A nanobody against a putative redox protein from Clostridia

The target was a putative redox protein, a regulator of disulfide bond formation, from Clostridia.

Target sequence: MRITVKHAGGMAFEGMGHSGESVKISSSTAVSEHLGASPMELVLMGVAGCSGIDIVSILEKMRVNYEKFEIYVDGQRAEEHPKVFTDIQVVYQFWGNDLPEEKISRAIELSFNKYCSVIHTVNKVAQVSYKYEVHSQNS

Starting nanobody, numbered sequentially: QVQLQESGGGLVQAGGSLRLSCAASGNISGIARMGWYRQAPGKEREFVAGIGKRLIDYADSVKGRFTISRDNAKNTVYLQMNSLKPEDTAVYYCAAREFLKPWSYWGQGTQVTVSS

Predicted starting complex, target first:
Amino acid sequence: MRITVKHAGGMAFEGMGHSGESVKISSSTAVSEHLGASPMELVLMGVAGCSGIDIVSILEKMRVNYEKFEIYVDGQRAEEHPKVFTDIQVVYQFWGNDLPEEKISRAIELSFNKYCSVIHTVNKVAQVSYKYEVHSQNS
Amino acid sequence: QVQLQESGGGLVQAGGSLRLSCAASGNISGIARMGWYRQAPGKEREFVAGIGKRLIDYADSVKGRFTISRDNAKNTVYLQMNSLKPEDTAVYYCAAREFLKPWSYWGQGTQVTVSS
């Protein structure tokens, strides 16, 4: 696997993956309109995206239908440089009617504990945990 | 509800060694990291070392000389301090924090004095 990241001036970079789609990357302290996600935000986005794709795939096979699916990721960093993540929590959120919580919980468990390669990459350094929430569409 | 008790401080000559201990008690199930800070007279409290389930980290000033370790059976964290220098003279505080929280539990501190 190879990706390319090109310097785009100032503190900005542009990354290109295998699909040809680009991602804008910039310093967390940048103030310019040419902003992208910070490198540490991209790590957290990778955690959410990797496990999210697993969960969508598993729930499709289980024939679980939901109206909305969102993922929050919270990270805390070490005191001293290079200030790596020490704590990461993933919060999976589903909205829908009559959602089968047991199937949702199982899909999350399978991704989090077995299939998500990004979680298992970062959890060598950070303590990673998860929660999930199931919401009625009427609330 | 977490209580931290330090021990092992004292007076030592430069180049010598000391081992500090910190025993944790109370409702410790939520504790994610423990560590050591130090405060020299007239200085701000500074980070020395931290230990959690995955990560151990050190301040640059102590790397290679200090080693943090943990005995989970005793709920005790140790700081092995080797090659001590006069500038290591400080009150050493044990600290603990919960998952995704700031450092909020502190011991009373133990004096380490390194003579030239």
């Amino acid at each position: 696997m190879r990706i390319t990241v090109k310097h785009a001036g100032g503190m900005a970079f542009e990354g290109m993956g295998h699909s040809g789609e680009s991602v804008k990357i910039s310093s967390s302290t940048a103030v310019s309109e040419h902003l992208g996600a910070s490198p540490m935000e991209l790590v957290l986005m990778g955690v959410a995206g990797c496990s999210g794709i697993d969960i969508v795939s598993i729930l499709e096979k289980m024939r679980v239908n939901y109206e909305k699916f969102e993922i929050y990721v919270d990270g805390q960093r070490a005191e001293e440089h290079p200030k790596v993540f020490t704590d990461i929590q993933v919060v999976y959120q589903f909205w829908g009617n009559d959602l089968p919580e047991e199937k949702i919980s199982r899909a999350i468990e399978l991704s989090f504990n077995k299939y998500c390669s990004v979680i298992h990459t970062v959890n060598k350094v950070a303590q990673v945990s998860y929660k999930y929430e199931v919401h009625s569409q009427n609330s | 509800q977490v209580q931290l008790q330090e021990s092992g401080g004292g007076l030592v000559q430069a180049g010598g060694s000391l081992r500090l201990s910190c025993a944790a008690s109370g409702n410790i199930s939520g504790i994610a990291r423990m560590g050591w800070y130090r405060q020299a007279p007239g200085k701000e409290r500074e980070f020395v070392a931290g230990i959690g389930k995955r990560l151990i980290d050190y301040a640059d000033s102590v790397k290679g000389r200090f080693t943090i370790s943990r005995d989970n059976a005793k709920n005790t964290v140790y700081l092995q301090m080797n090659s001590l220098k006069p500038e290591d003279t400080a009150v050493y505080y044990c600290a603990a924090r919960e998952f995704l929280k700031p450092w909020s539990y502190w011991g009373q501190g133990t004096q380490v004095t390194v003579s030239s």

All structures and binding outcomes here were predicted by computation, and none was measured.

Mutant 1. The first mutation was R to D at position 54, in the binder's CDR2, and predicted affinity fell. R54 had hydrogen-bonded to the backbone of target N123 and packed against V125 and A126. The mutant could not be placed reliably, perhaps because a short acid can neither reach as far nor donate that bond.

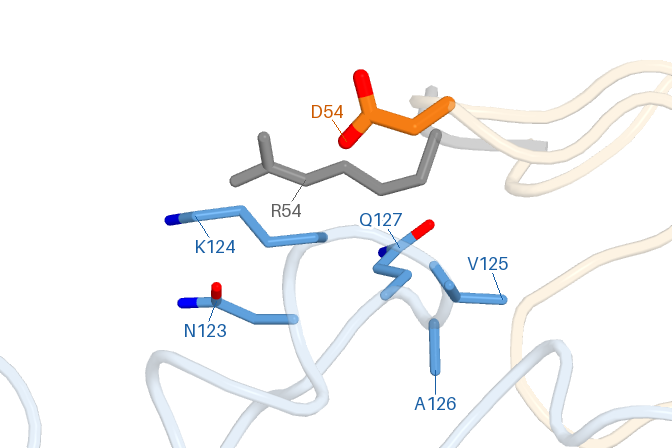
R to D at position 54 near target N123 to Q127, with the old side chain gray, the new one orange and target residues blue. In every panel, a dashed line is a polar contact in that particular model; the description keeps to bonds found in a majority of the models.

Mutant 2. With R to K at position 33, in CDR1, the design ranked worse. R33 had rested against target T86, whereas the lysine version gave no dependable complex. Positive charge alone was evidently insufficient, and arginine's broad, flat tip may have mattered.

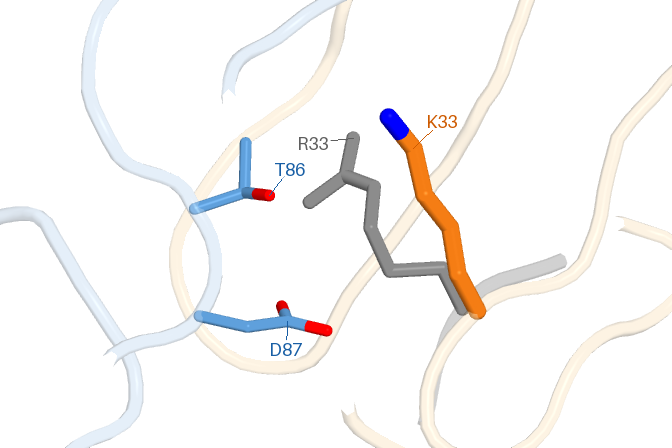
R to K at position 33, beside target T86 and D87.

Mutant 3. Changing W to N at position 103, in CDR3, lowered predicted affinity. The tryptophan had hydrogen-bonded to target E79, and without it the binding arrangement was uncertain. Asparagine can also donate a hydrogen bond, but probably lacked the reach and bulk of the indole ring.

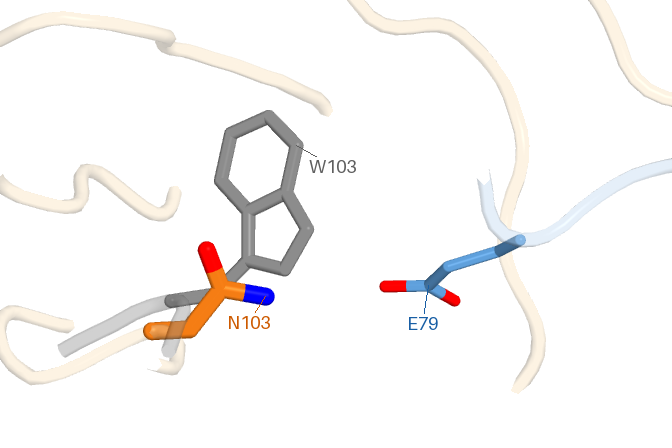
W to N at position 103, beside target E79.

Mutant 4. After I to T at position 56, in CDR2, the ranking was essentially unchanged. Neither side chain made lasting contact with the target, which may explain the indifference. The starting design remained the incumbent.

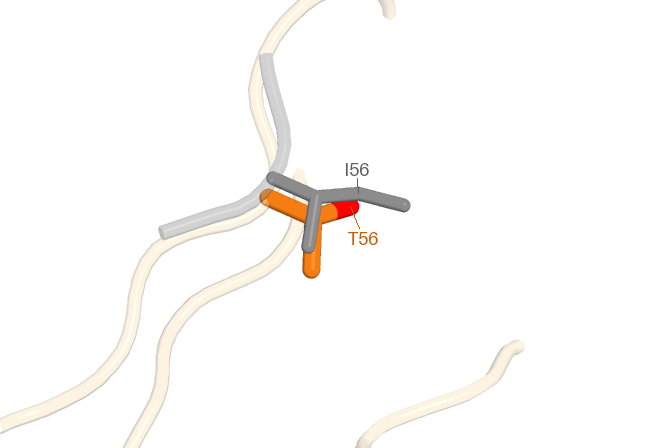
I to T at position 56, with no target residue close enough to draw.

Mutant 5. The mutation R to Y at position 54 ranked worse. No convincing complex replaced the one in which arginine had met target N123, V125 and A126. A rigid, neutral ring seemed a poor substitute for a flexible, positive chain at this helix end.

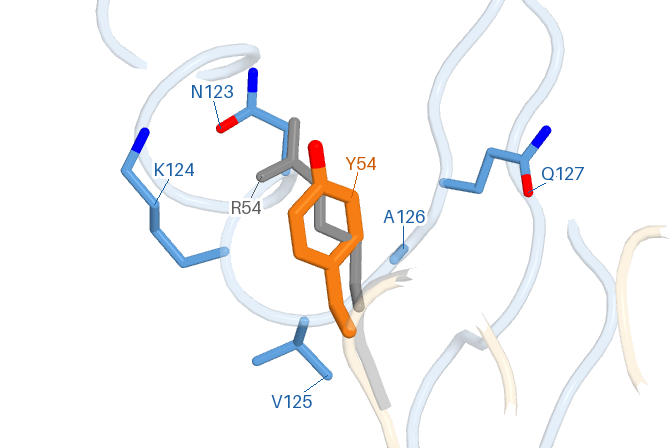
R to Y at position 54, near target N123 to Q127.

Mutant 6. On changing F to I at position 99, in CDR3, predicted affinity fell. F99 had lain across target D87, Q89, Q127 and S129, but the mutant found no well-defined position. Hydrophobicity apparently did not suffice without a flat ring to cover these strand residues.

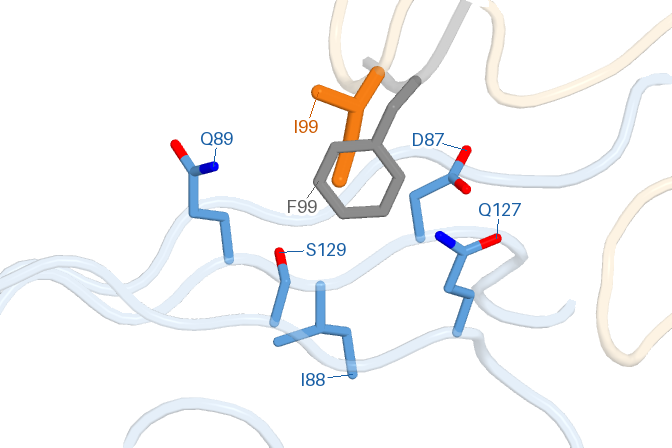
F to I at position 99, near target D87, Q89, Q127 and S129.

Mutant 7. Two CDR3 mutations, R to S at position 97 and L to Y at position 100, together left the ranking about level. R97 had formed a hydrogen bond with target T86 and a salt bridge with D87, while L100 had touched D87 and Q89 and made a backbone hydrogen bond to D87. Now S97 lay against target Q76 and Y100 against D74. Binder R33 and K53 gained contacts as R54 and L55 lost some, so the changes may have cancelled. Neither mutation was kept.

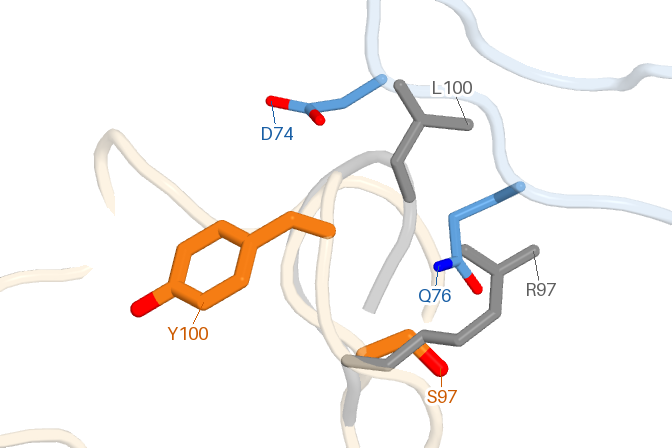
R to S at position 97 and L to Y at position 100 near target D74 and Q76, with the old binder overlaid on the new pose.

Mutant 8. Two CDR2 mutations, R to K at position 54 and L to H at position 55, together raised predicted affinity. K54 kept the bond to the target's N123 backbone and packed against A126 and Q127. H55 touched target T86 as well as V84, leucine's former partner. Elsewhere, binder K53 reached Q127 and binder D57 bonded to the E79 backbone, while R97 left T86 and D87 for Q76. The gain could not be assigned to either mutation alone, and the pair entered the incumbent.

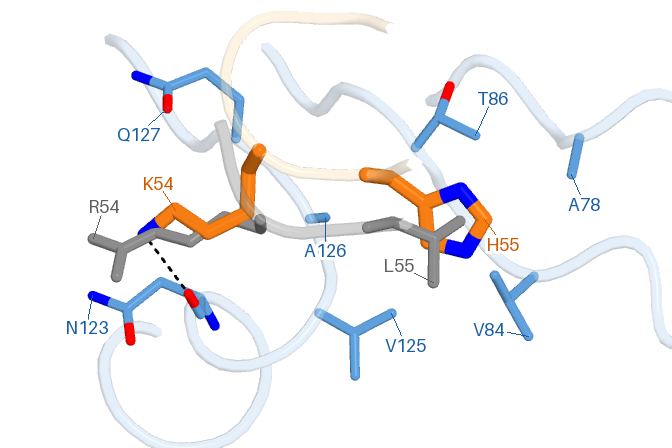
R to K at position 54 and L to H at position 55, near target V84, T86, N123, A126 and Q127.

Mutant 9. Combining Y to F at position 58, in CDR2, with F to V at position 99 made the design rank far worse. Y58 had only grazed target E80, whereas F99 had by now covered D74, Q76, D87 and Q89. No reliable complex emerged. Loss of the ring at 99 was the likelier cause, although the two mutations were not separated.

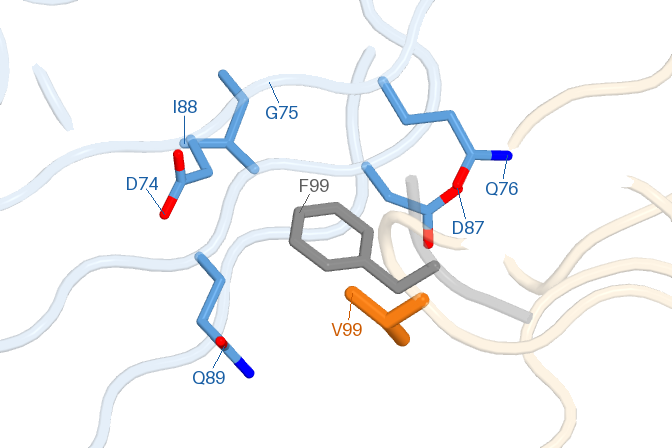
F to V at position 99, near target D74, Q76, D87 and Q89.

Mutant 10. With A to N at position 32, in CDR1, predicted affinity rose. Alanine had scarcely reached target D87, but asparagine hydrogen-bonded to Q76. Its amide plausibly supplied a partner that a methyl group could not offer this polar surface. This mutant became the incumbent.

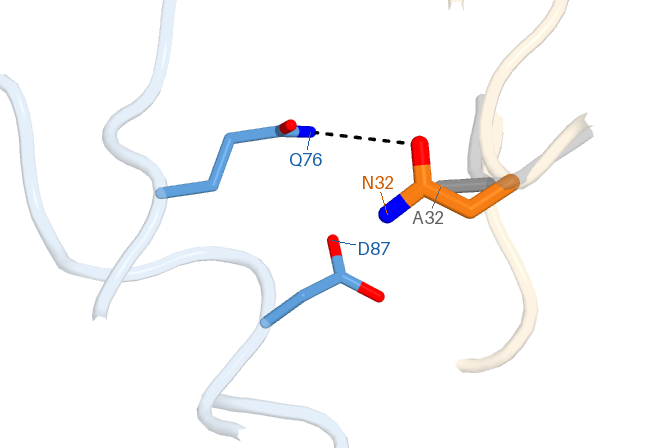
A to N at position 32, beside target Q76 and D87.

Mutant 11. The mutation R to H at position 33 ranked worse. Histidine kept the packing on target T86 and added a hydrogen bond to D87, while binder K54 lost touch with Q127. These contacts did not clearly explain the decline, though giving up arginine's charge or shape near acidic D87 may have contributed.

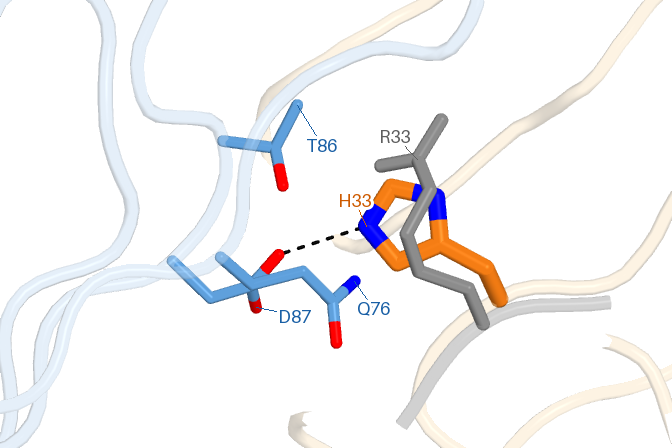
R to H at position 33, near target Q76, T86 and D87.

Mutant 12. Changing K to T at position 54 reduced predicted affinity. Threonine still packed against target A126 and Q127 and hydrogen-bonded to the latter, but lost V125 and the bond to the N123 backbone, probably for want of length. Binder H55 gained a bond to the V125 backbone, while N32 lost its bond to Q76.

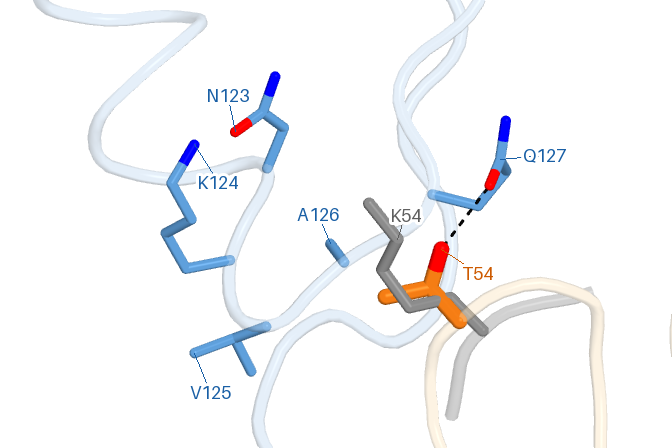
K to T at position 54, near target N123 to Q127.

Mutant 13. After D to G at position 57, in CDR2, the design ranked better. The aspartate had hydrogen-bonded to the backbone of target E79, whereas glycine merely brushed E80, and binder H55 lost contact with V84. Removing a negative charge beside two glutamates may have outweighed these losses, or glycine may have eased the local backbone. The mutation joined the incumbent.

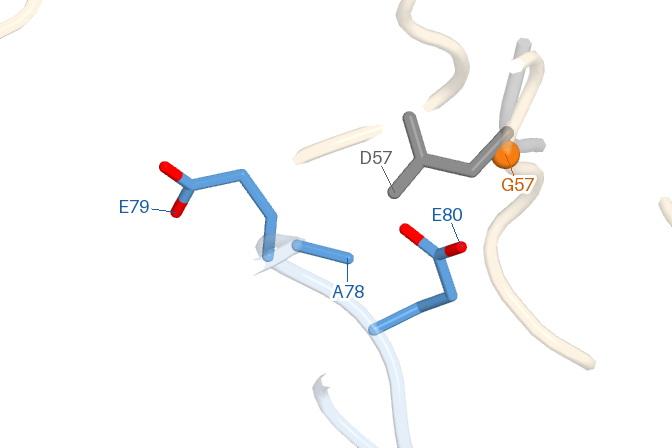
D to G at position 57, near target A78, E79 and E80.

Mutant 14. With F to K at position 99, predicted affinity fell steeply. The ring had spanned target D74, Q76, D87 and Q89, and its replacement left no credible complex. Despite the two nearby acids, a positive charge apparently could not stand in for broad packing.

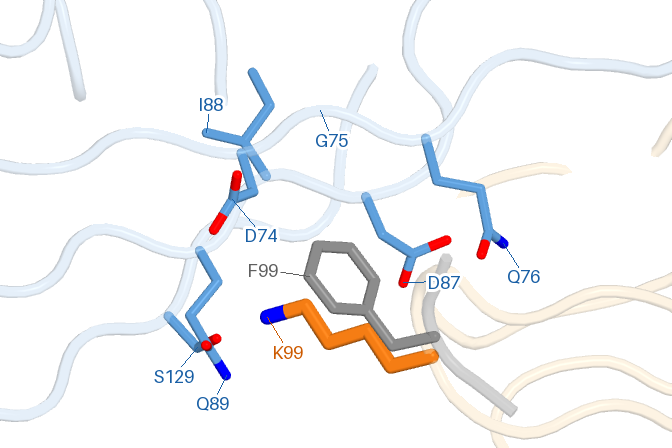
F to K at position 99 near target D74, Q76, D87 and Q89, with the mutant overlaid on the earlier pose.

Mutant 15. The mutation F to Q at position 99 ranked far worse. A neutral amide might have paired with the polar target residues under the ring, yet the complex could not be placed with confidence. This again suggested a need for aromatic shape.

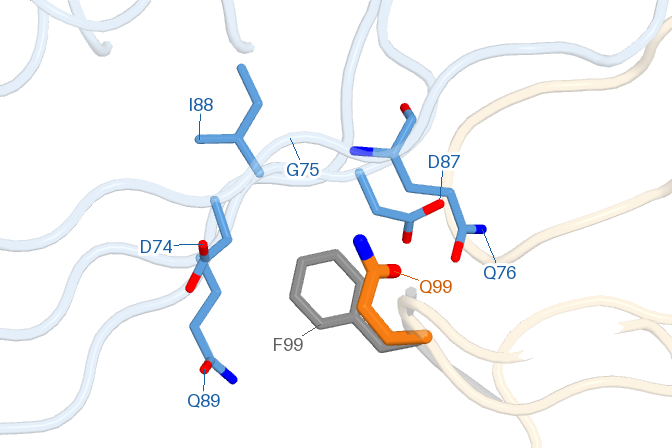
F to Q at position 99 near target D74, Q76, D87 and Q89, with the mutant overlaid on the earlier pose.

Mutant 16. K to T at position 54 was tried again, now with G57 present, and predicted affinity fell. This time threonine kept the packing on target V125, A126 and Q127, and again bonded to Q127. The bonds from position 54 to the N123 backbone and from binder N32 to Q76 were lost as before, suggesting that packing alone was not enough.

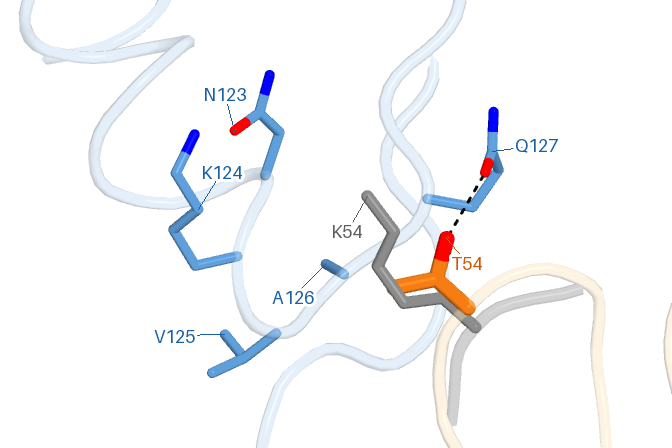
K to T at position 54 in the G57 design, near target N123 to Q127.

The best design overall was mutant 13, carrying N32, K54, H55 and G57. It ranked far better than the start, and its interface was predicted with confidence.

Final sequence: QVQLQESGGGLVQAGGSLRLSCAASGNISGINRMGWYRQAPGKEREFVAGIGKKHIGYADSVKGRFTISRDNAKNTVYLQMNSLKPEDTAVYYCAAREFLKPWSYWGQGTQVTVSS

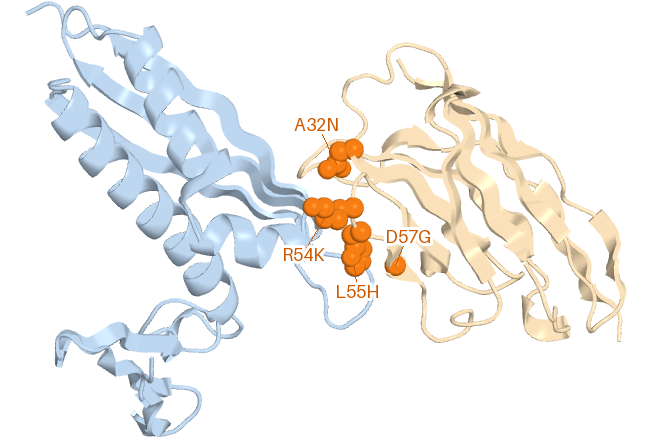
The final complex, with the target pale blue, the binder pale orange and side chains that differ from the start as orange spheres.

The predictions favored a flat aromatic ring at binder position 99, lying over target D74, Q76, D87 and Q89; branched, charged and amide replacements all fared worse. At position 54 they favored a long, positive hydrogen-bond donor, lysine or arginine, that reached the target's N123 backbone, over short or aromatic residues. Position 32 did better with an amide, which finally bonded to target Q76 and D87, and position 33 preferred arginine to lysine or histidine against T86.

Around target E79 and E80, the favored design offered donors and rings. Binder Y37 and W103 hydrogen-bonded to E79, R97 formed a salt bridge with it, H55 bonded to E80, and F47 packed against both. Here the predictions argued against shrinking W103 to asparagine or keeping an acid at position 57. An added hydrogen bond did not guarantee higher predicted affinity, and shape and charge appeared to count as well.